An aspartate sits on a helix at this binding site, a negative charge just beyond a nonpolar run of one valine and two leucines. It belongs to the target, a glyoxalase-related protein domain-containing protein from Enterobacteriaceae. The binder is a nanobody (VHH) of 121 residues.

Target sequence, possibly one domain of the protein: MSKELLMERISRFDLQDQGVEILLALDGFIVNEPLNVRQLKMHAKLMKNTLSTKGIVVKTTQSQELVALFHGFKDWRNAVDQLGSSES

Starting design: QLQLVESGGGLVQAGGSMRLSCAASGTSFLLGMGWHRQAPGKQRELVARILFGKPTYDDSVKGRFTISRDNTKNTVYLQMNSLKVEDTAVYYCAALEFTLLHGPGTASTYWGQGTQVTVSS

Structure prediction before any mutation:
């Protein structure tokens, strides 16, 4: 996880006022190895739903980007490319 | 554990300027840093902070104070211009740390020791 890139992206999405809740929602998902795109999508959906219960609205594309960064990818496209290329 | 070392402060005439500094020591995930102040008989109040890289100011200091951060030193600065007698207070550095050590994340606020700023008429 690149902490600097994750914080920059939260700011670029203008979500800094909700940033603590976003980090808590990101940290609340348990991922079994090996990682795959389905798990990233589940994490993004859980994050978005969790934040919604607290009155915080995050777009699906934003949640996917933040989840990708949390898991150490450069962005969502990078995550899908890397994990898709390793699928059988 | 995160430690904050404040510097600056002192006596200044109304209309003058002063710069406060606060350095964070220790490797940590800092979400933001900022300044609060407490005048005699009042509650501690936010002055300015940088959170996720975005500065925010109390209305009473907007246009007069500027907060900045040097990420290479984990240091935050408060440039205070056009100082007024009502700016007299103890100024406290604050830092917000997020912990991700193999468990539920936590956010914790750390405070500096405070530095006196006195603005004389």
């Amino acid at each position: 996880m690149s902490k600097e890139l994750l914080m920059e992206r939260i700011s670029r999405f203008d979500l800094q006022d909700q940033g603590v809740e976003i980090l808590l929602a990101l940290d609340g998902f348990i991922v079994n190895e090996p990682l795959n795109v389905r798990q990233l999508k589940m994490h993004a959906k859980l994050m978005k739903n969790t934040l919604s219960t607290k009155g915080i609205v995050v777009k699906t594309t934003q949640s996917q980007e933040l989840v990708a960064l949390f898991h150490g990818f450069k962005d969502w496209r990078n995550a899908v490319d890397q994990l898709g290329s390793s699928e059988s | 554990q995160l430690q904050l070392v404040e510097s600056g402060g002192g006596l200044v005439q109304a209309g003058g300027s002063m710069r406060l500094s606060c350095a964070a020591s220790g490797t940590s995930f800092l979400l933001g840093m900022g300044w609060h102040r407490q005048a005699p008989g009042k509650q501690r109040e936010l002055v300015a902070r940088i959170l996720f890289g975005k500065p925010t100011y109390d209305d009473s200091v907007k246009g007069r104070f500027t907060i900045s951060r040097d990420n290479t030193k984990n240091t935050v600065y408060l440039q205070m211009n056009s100082l007024k007698v009502e700016d007299t207070a103890v100024y406290y550095c604050a830092a917000l740390e997020f912990t991700l050590l193999h468990g539920p994340g936590t956010a914790s606020t750390y405070w500096g020791q405070g530095t006196q700023v006195t603005v004389s008429s």

Every structure and outcome here comes from computation, and none has been measured in an experiment. Residues are numbered sequentially along each chain, not by an antibody scheme. The starting design cannot be placed on the target with confidence.

## Mutant 1: position 31

For the leucine 31 to isoleucine variant, in the binder's CDR1, the predicted affinity holds about steady. Ile31 is modelled against target Met7 and Leu23, but the start offers no reliable contacts for comparison. Leu31 stays.

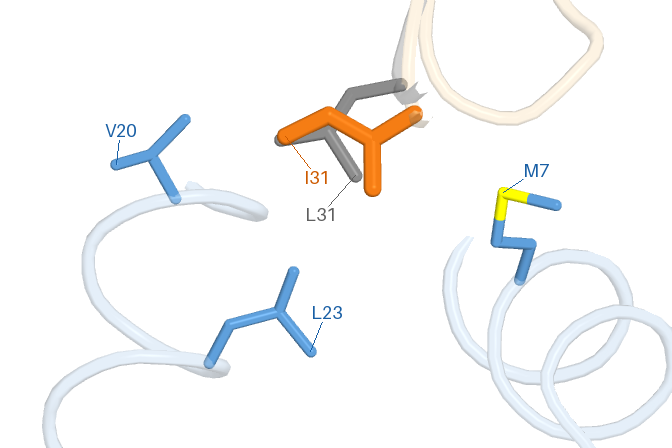
Leucine 31 to isoleucine, with the old side chain gray, the new one orange, and target Met7, Val20 and Leu23 blue. Dashes in these pictures mark polar contacts in a single prediction; the description keeps to bonds found in a majority of the models.

## Mutant 2: position 52

The binder is changed by phenylalanine 52 to tryptophan, in CDR2. What follows for predicted binding is impairment. Neither version has a dependable placement, so contacts cannot explain the result. Phe52 stays.

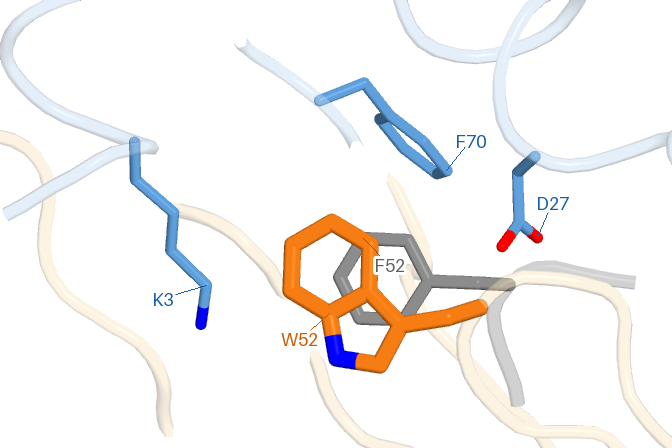
Phenylalanine 52 to tryptophan, with the old binder laid onto the new pose, near target Lys3, Asp27 and Phe70.

## Mutant 3: position 29

The change is phenylalanine 29 to tryptophan, in CDR1, and the computed binding call is greatly improved relative to the start. The complex now takes a definite arrangement, with Trp29 against target Met1, Lys3, Leu6, Met7 and Leu23. The broad indole ring probably covers this mostly nonpolar patch more fully than a phenyl ring can. This mutant becomes the best design so far.

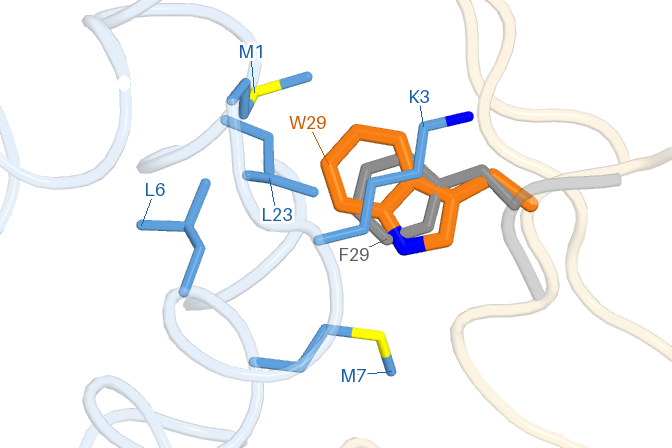
Phenylalanine 29 to tryptophan, among target Met1, Lys3, Leu6, Met7 and Leu23.

## Mutant 4: position 29

For the tryptophan 29 to valine variant, the predicted affinity declines sharply. Trp29 lies across the target's N-terminal residues and Leu23, whereas the valine mutant has no reliable placement. Valine is nonpolar but probably much too short to span that patch. Trp29 is kept.

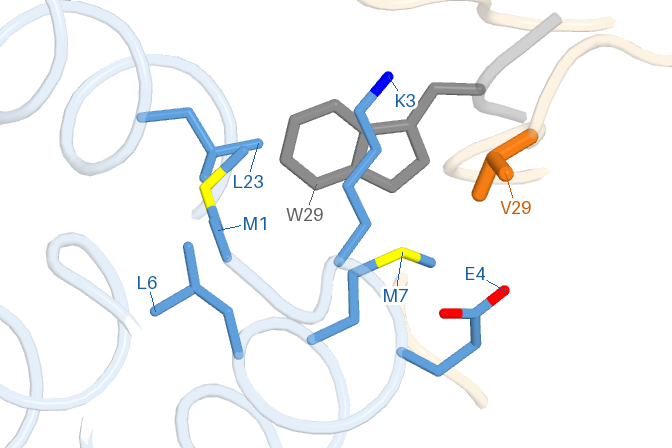
Tryptophan 29 to valine, beside target Met1, Lys3, Glu4, Leu6, Met7 and Leu23.

## Mutant 5: position 98

Changing phenylalanine 98 to valine, in CDR3, impairs modelled binding. Phe98 rests on target Leu23 and Leu24, while Val98 only grazes Val20. Further along the loop, binder Leu101, His102 and Gly103 gain backbone hydrogen bonds to target Asp27, and Gly105 loses its own. The new bonds apparently do not make up for uncovering the two leucines. Phe98 stays.

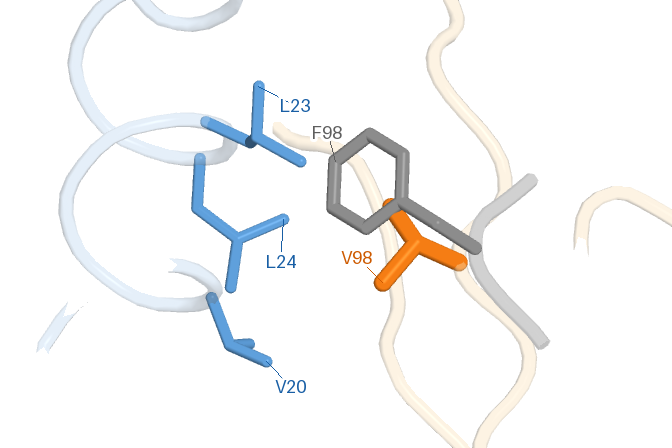
Phenylalanine 98 to valine, beside target Val20, Leu23 and Leu24.

## Mutant 6: position 52

With phenylalanine 52 to leucine, predicted binding is greatly weakened relative to the best design so far. The Phe52 ring nestles among target Met7, Ile10, Gln16, Gly19 and Leu23, and its backbone hydrogen-bonds to Ser11. With leucine the placement becomes uncertain, which suggests that nonpolar character alone is not enough in this hollow. The change is dropped.

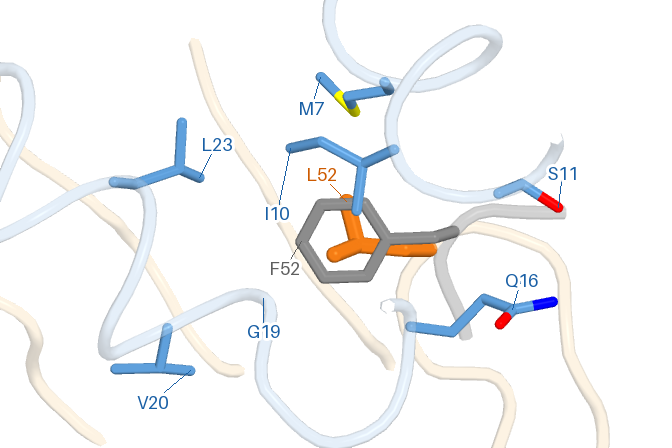
Phenylalanine 52 to leucine, among target Met7, Ile10, Ser11, Gln16, Gly19 and Leu23.

## Mutant 7: position 29

For the tryptophan 29 to leucine variant, the computed affinity falls steeply. The ring's contacts with target Met1, Lys3, Leu6, Met7 and Leu23 give way to a complex too uncertain to read. Leucine reaches further than valine but likely still lacks the flat surface needed. Trp29 remains.

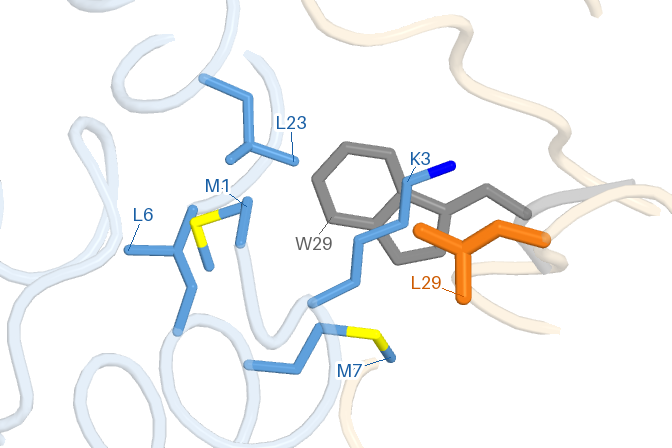
Tryptophan 29 to leucine, with target Met1, Lys3, Leu6, Met7 and Leu23.

## Mutant 8: position 29

The binder is changed by tryptophan 29 to glutamate, and a large impairment of predicted binding follows. Glutamate could in principle pair with target Lys3, but no dependable arrangement emerges. It removes the ring and brings a charge toward methionines and leucines, and both effects are plausibly costly. Trp29 is kept.

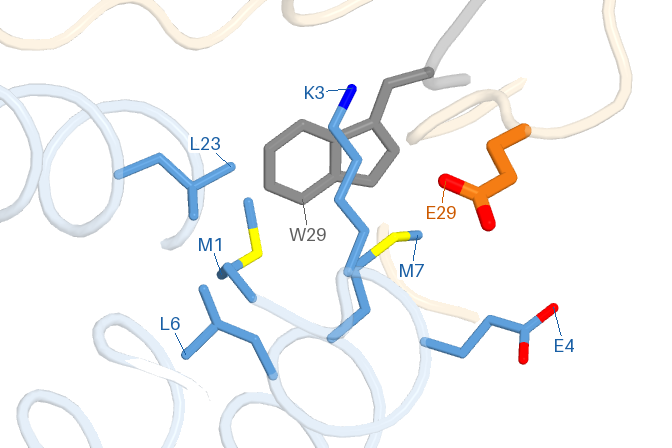
Tryptophan 29 to glutamate, near target Met1, Lys3, Glu4, Leu6, Met7 and Leu23.

## Mutant 9: position 98

The change is phenylalanine 98 to tryptophan, and the computed binding call is weakened relative to the best design so far. Trp98 covers the same target residues, Leu23 and Leu24, but binder Leu100 loses contact with target Asp27. The larger ring finds no new partner and may disturb the adjoining loop. Phe98 stays.

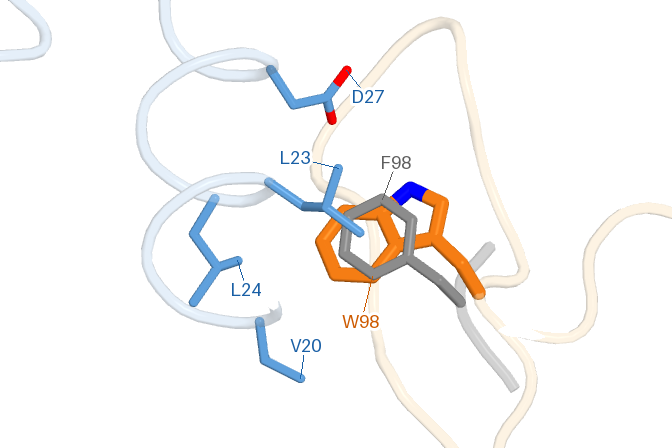
Phenylalanine 98 to tryptophan, beside target Val20, Leu23, Leu24 and Asp27.

## Mutant 10: position 52

For the phenylalanine 52 to glutamine variant, the expected affinity drops a long way. The binder no longer settles convincingly on the target. A flexible polar amide is probably a poor substitute for a ring lying among target Met7, Ile10 and Leu23. Phe52 remains.

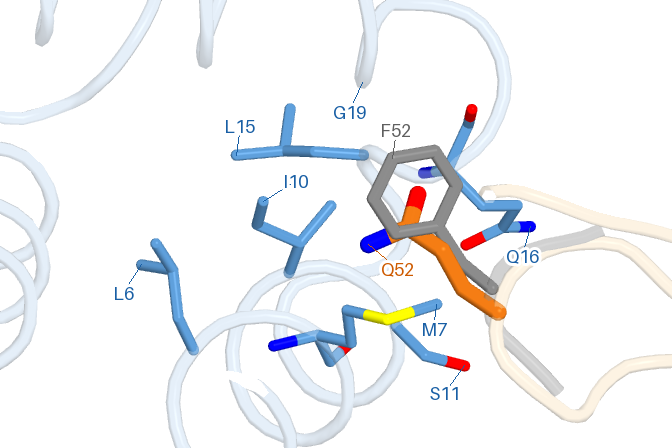
Phenylalanine 52 to glutamine, with the variant laid onto the earlier pose, near target Leu6, Met7, Ile10, Leu15 and Gln16.

## Mutant 11: position 101

Changing leucine 101 to glycine, in CDR3, enhances predicted binding. Leu101 has no consistent contact with the target, whereas Gly101 makes a backbone hydrogen bond to target Asp27. The backbones of binder His102 and Gly103 also bond to Asp27, the latter to its main chain, and binder Leu100 reaches target Phe70.

Glycine allows backbone angles that other residues resist, so it may let the loop curl around the aspartate while Phe98 stays seated. This is now the best design so far, carrying Trp29 and Gly101.

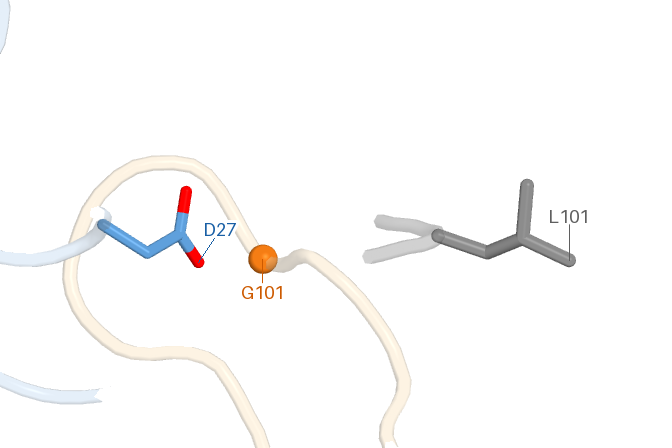
Leucine 101 to glycine, with the old binder laid onto the new pose, beside target Asp27.

## Mutant 12: position 29

With tryptophan 29 to phenylalanine, modelled binding is much weaker than for the best design so far. Both rings touch target Met1, Lys3, Met7 and Leu23 in this background. Binder Ser28 gains a backbone hydrogen bond to target Lys3, while binder Lys54 loses its salt bridge to target Asp14. The lost bridge and the smaller ring may both contribute, though the contacts only partly explain so large a fall. Trp29 is kept.

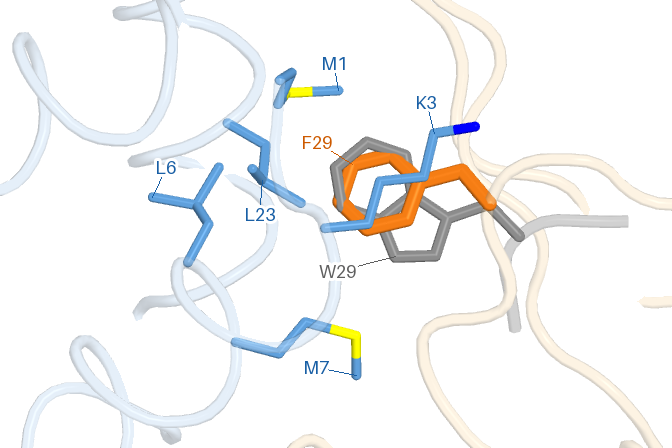
Tryptophan 29 to phenylalanine, among target Met1, Lys3, Leu6, Met7 and Leu23.

## Mutant 13: position 52

For the phenylalanine 52 to valine variant, the predicted affinity declines sharply. Even with Gly101 present, the binder cannot be reliably positioned. A short, branched side chain presumably leaves much of the space between target Met7, Ile10, Gln16 and Leu23 empty. The change is dropped.

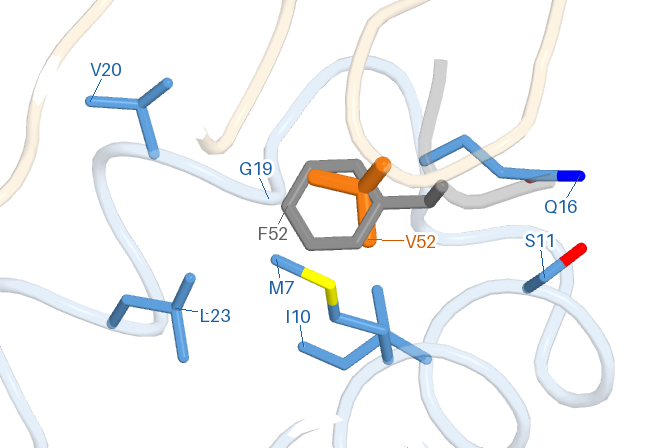
Phenylalanine 52 to valine, with target Met7, Ile10, Gln16, Gly19 and Leu23.

## Mutant 14: position 98

The binder is changed by phenylalanine 98 to threonine. What follows for computed binding is severe impairment. Thr98 gives up target Leu23 and Leu24 and finds no lasting contact. Binder Leu100 shifts onto those leucines, leaving target Met1 and Phe70, and binder His102 loses its bond to target Asp27. The loop seems to fill the vacancy at the expense of its other contacts. Phe98 stays.

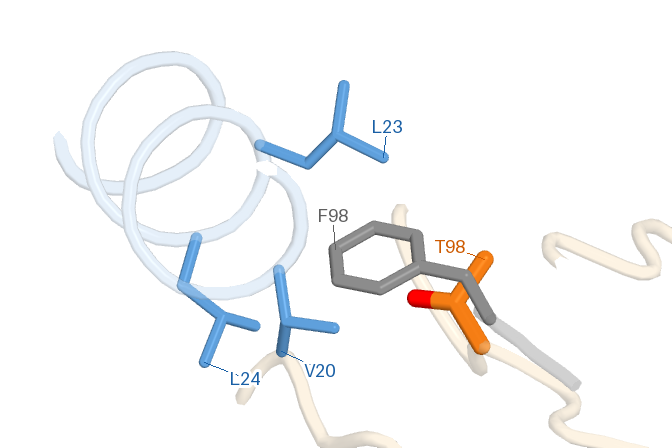
Phenylalanine 98 to threonine, near target Val20, Leu23 and Leu24.

## Mutant 15: position 52

The change is phenylalanine 52 to serine, and the predicted binding call is greatly weakened relative to the best design so far. No trustworthy arrangement remains. Serine is small and polar, so it likely replaces little of the ring's packing against target Met7, Ile10 and Leu23. Phe52 is kept.

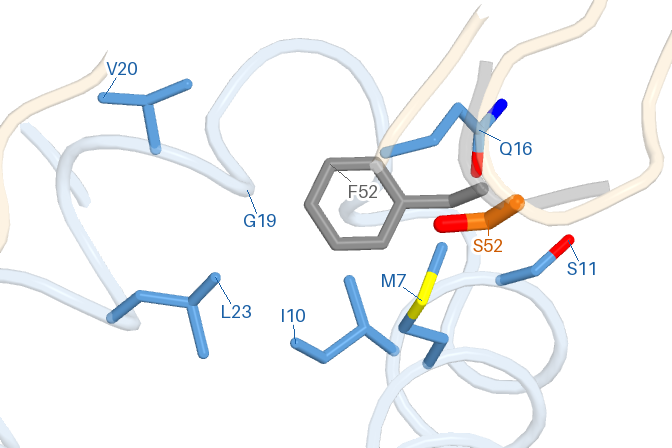
Phenylalanine 52 to serine, with the variant laid onto the earlier pose, among target Met7, Ile10, Ser11, Gln16 and Leu23.

## Mutant 16: position 52

For the phenylalanine 52 to tyrosine variant, the modelled affinity declines. Tyr52 still meets target Met7, Ile10, Gln16 and Gly19, and it hydrogen-bonds to the backbone of Gly19 and Val20. However, it loses the Leu23 contact and the Ser11 bond. Binder Leu31 also leaves target Met7, and binder Lys54 leaves target Gln16. The ring appears to preserve the placement, but fitting in the hydroxyl seems to cost more than its bonds return. Phe52 stays.

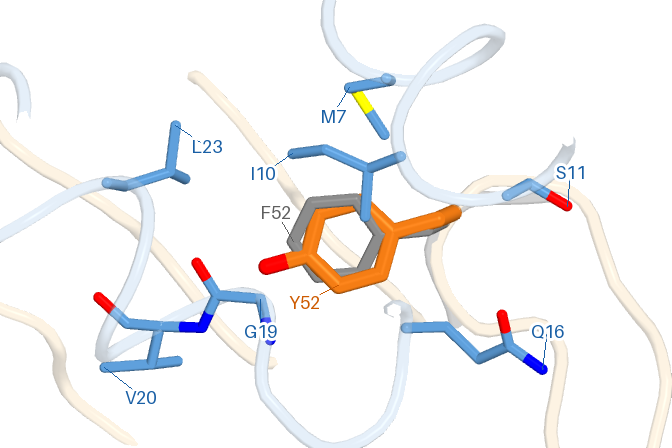
Phenylalanine 52 to tyrosine, among target Met7, Ile10, Ser11, Gln16, Gly19, Val20 and Leu23.

## Mutant 17: position 105

Changing glycine 105 to arginine, in CDR3, impairs predicted binding. Gly105 bonds to target Asp27 through its backbone, while Arg105 holds no stable contact despite its complementary charge. Binder His102 and Gly103 lose their bonds to Asp27 too, although binder Thr106 gains contact with target Leu24. A side chain here probably distorts the turn around the aspartate. Gly105 remains.

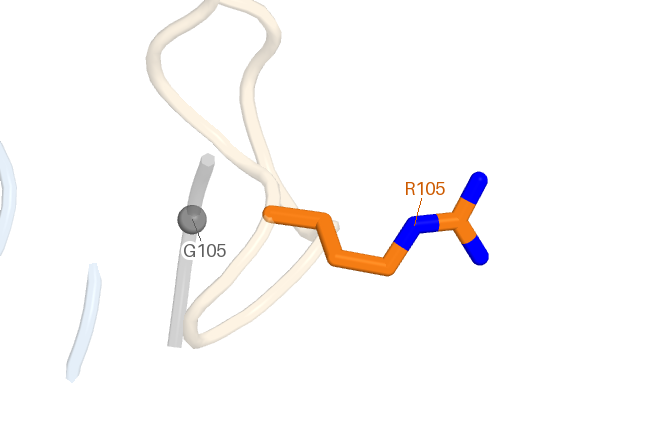
Glycine 105 to arginine, with the old binder laid onto the new pose and no target residue close enough to draw.

## Mutant 18: position 104

With proline 104 to glutamine, in CDR3, computed binding is improved relative to the best design so far. Pro104 only brushes target Asp27, whereas Gln104 forms a backbone hydrogen bond to it. Binder Gly103 adds a further bond to Asp27, and binder Leu100 loses contact with target Met1.

Proline has no backbone NH to donate, so the gain may owe more to removing proline than to the glutamine side chain. No other replacement tests this idea. Gln104 is carried forward with Trp29 and Gly101.

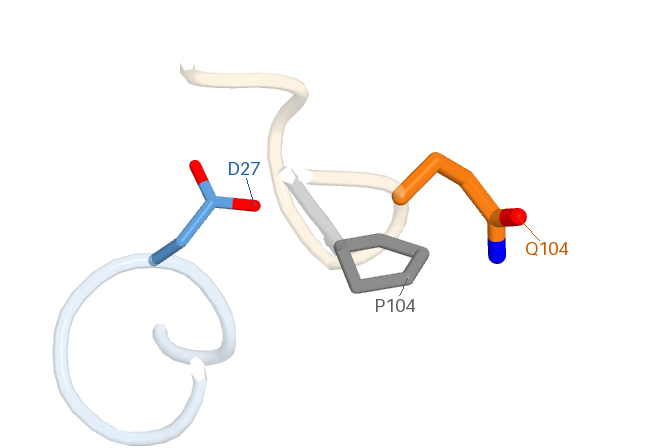
Proline 104 to glutamine, beside target Asp27.

## Mutant 19: position 29

For the tryptophan 29 to serine variant, the predicted affinity falls steeply. Ser29 touches only target Lys3, giving up Met1, Met7 and Leu23. Binder Leu100 regains target Met1, but that apparently cannot replace the coverage of the indole. Trp29 is kept.

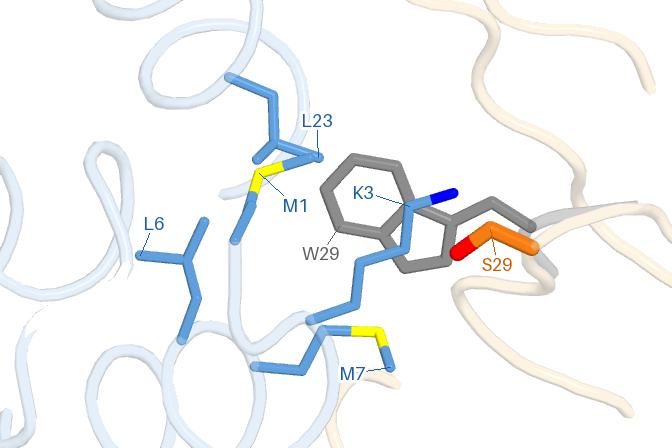
Tryptophan 29 to serine, near target Met1, Lys3, Leu6, Met7 and Leu23.

## The best design overall

Mutant 18 is the best of the series. It combines phenylalanine 29 to tryptophan, leucine 101 to glycine and proline 104 to glutamine. Its predicted binding is far better than that of the start, and its interface is modelled with confidence.

Final sequence: QLQLVESGGGLVQAGGSMRLSCAASGTSWLLGMGWHRQAPGKQRELVARILFGKPTYDDSVKGRFTISRDNTKNTVYLQMNSLKVEDTAVYYCAALEFTLGHGQGTASTYWGQGTQVTVSS

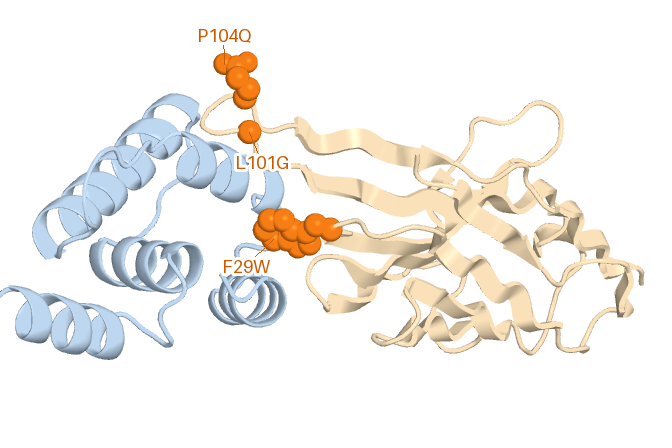
The whole final complex, with the target pale blue, the binder pale orange, and the side chains that differ from the start as orange spheres.

## What this target wants from a binder

The predictions favor an aromatic side chain from each CDR, all three meeting around target Leu23. Binder position 29 does best with tryptophan, spread over target Met1, Lys3 and Met7, and every alternative tried is far worse. Position 52 prefers phenylalanine in the hollow by target Met7, Ile10, Gln16 and Gly19. Position 98 also prefers phenylalanine, lying on target Leu23 and Leu24.

Around target Asp27, the predictions favor backbone hydrogen bonds from binder residues 101 to 105. Glycines at 101 and 105 and glutamine at 104 suit this loop, probably by letting it turn and present its NH groups. Other modelled contacts fill out the interface: binder Leu31 on target Met7 and Leu23, where isoleucine does about as well in the starting background, binder Lys54 paired with target Asp14, binder Leu100 on target Asp27 and Phe70, and binder Ala107 on target Val20.

The predictions argue against small, aliphatic or polar replacements for the three rings. They also disfavor enlarging either phenylalanine, although tryptophan at 52 is tested only in the uncertain starting complex. In CDR3, leucine at 101, proline at 104 and arginine at 105 are best avoided. Added hydrogen bonds accompany better predicted binding when the aromatic packing is preserved, and they do not rescue the mutants that give it up.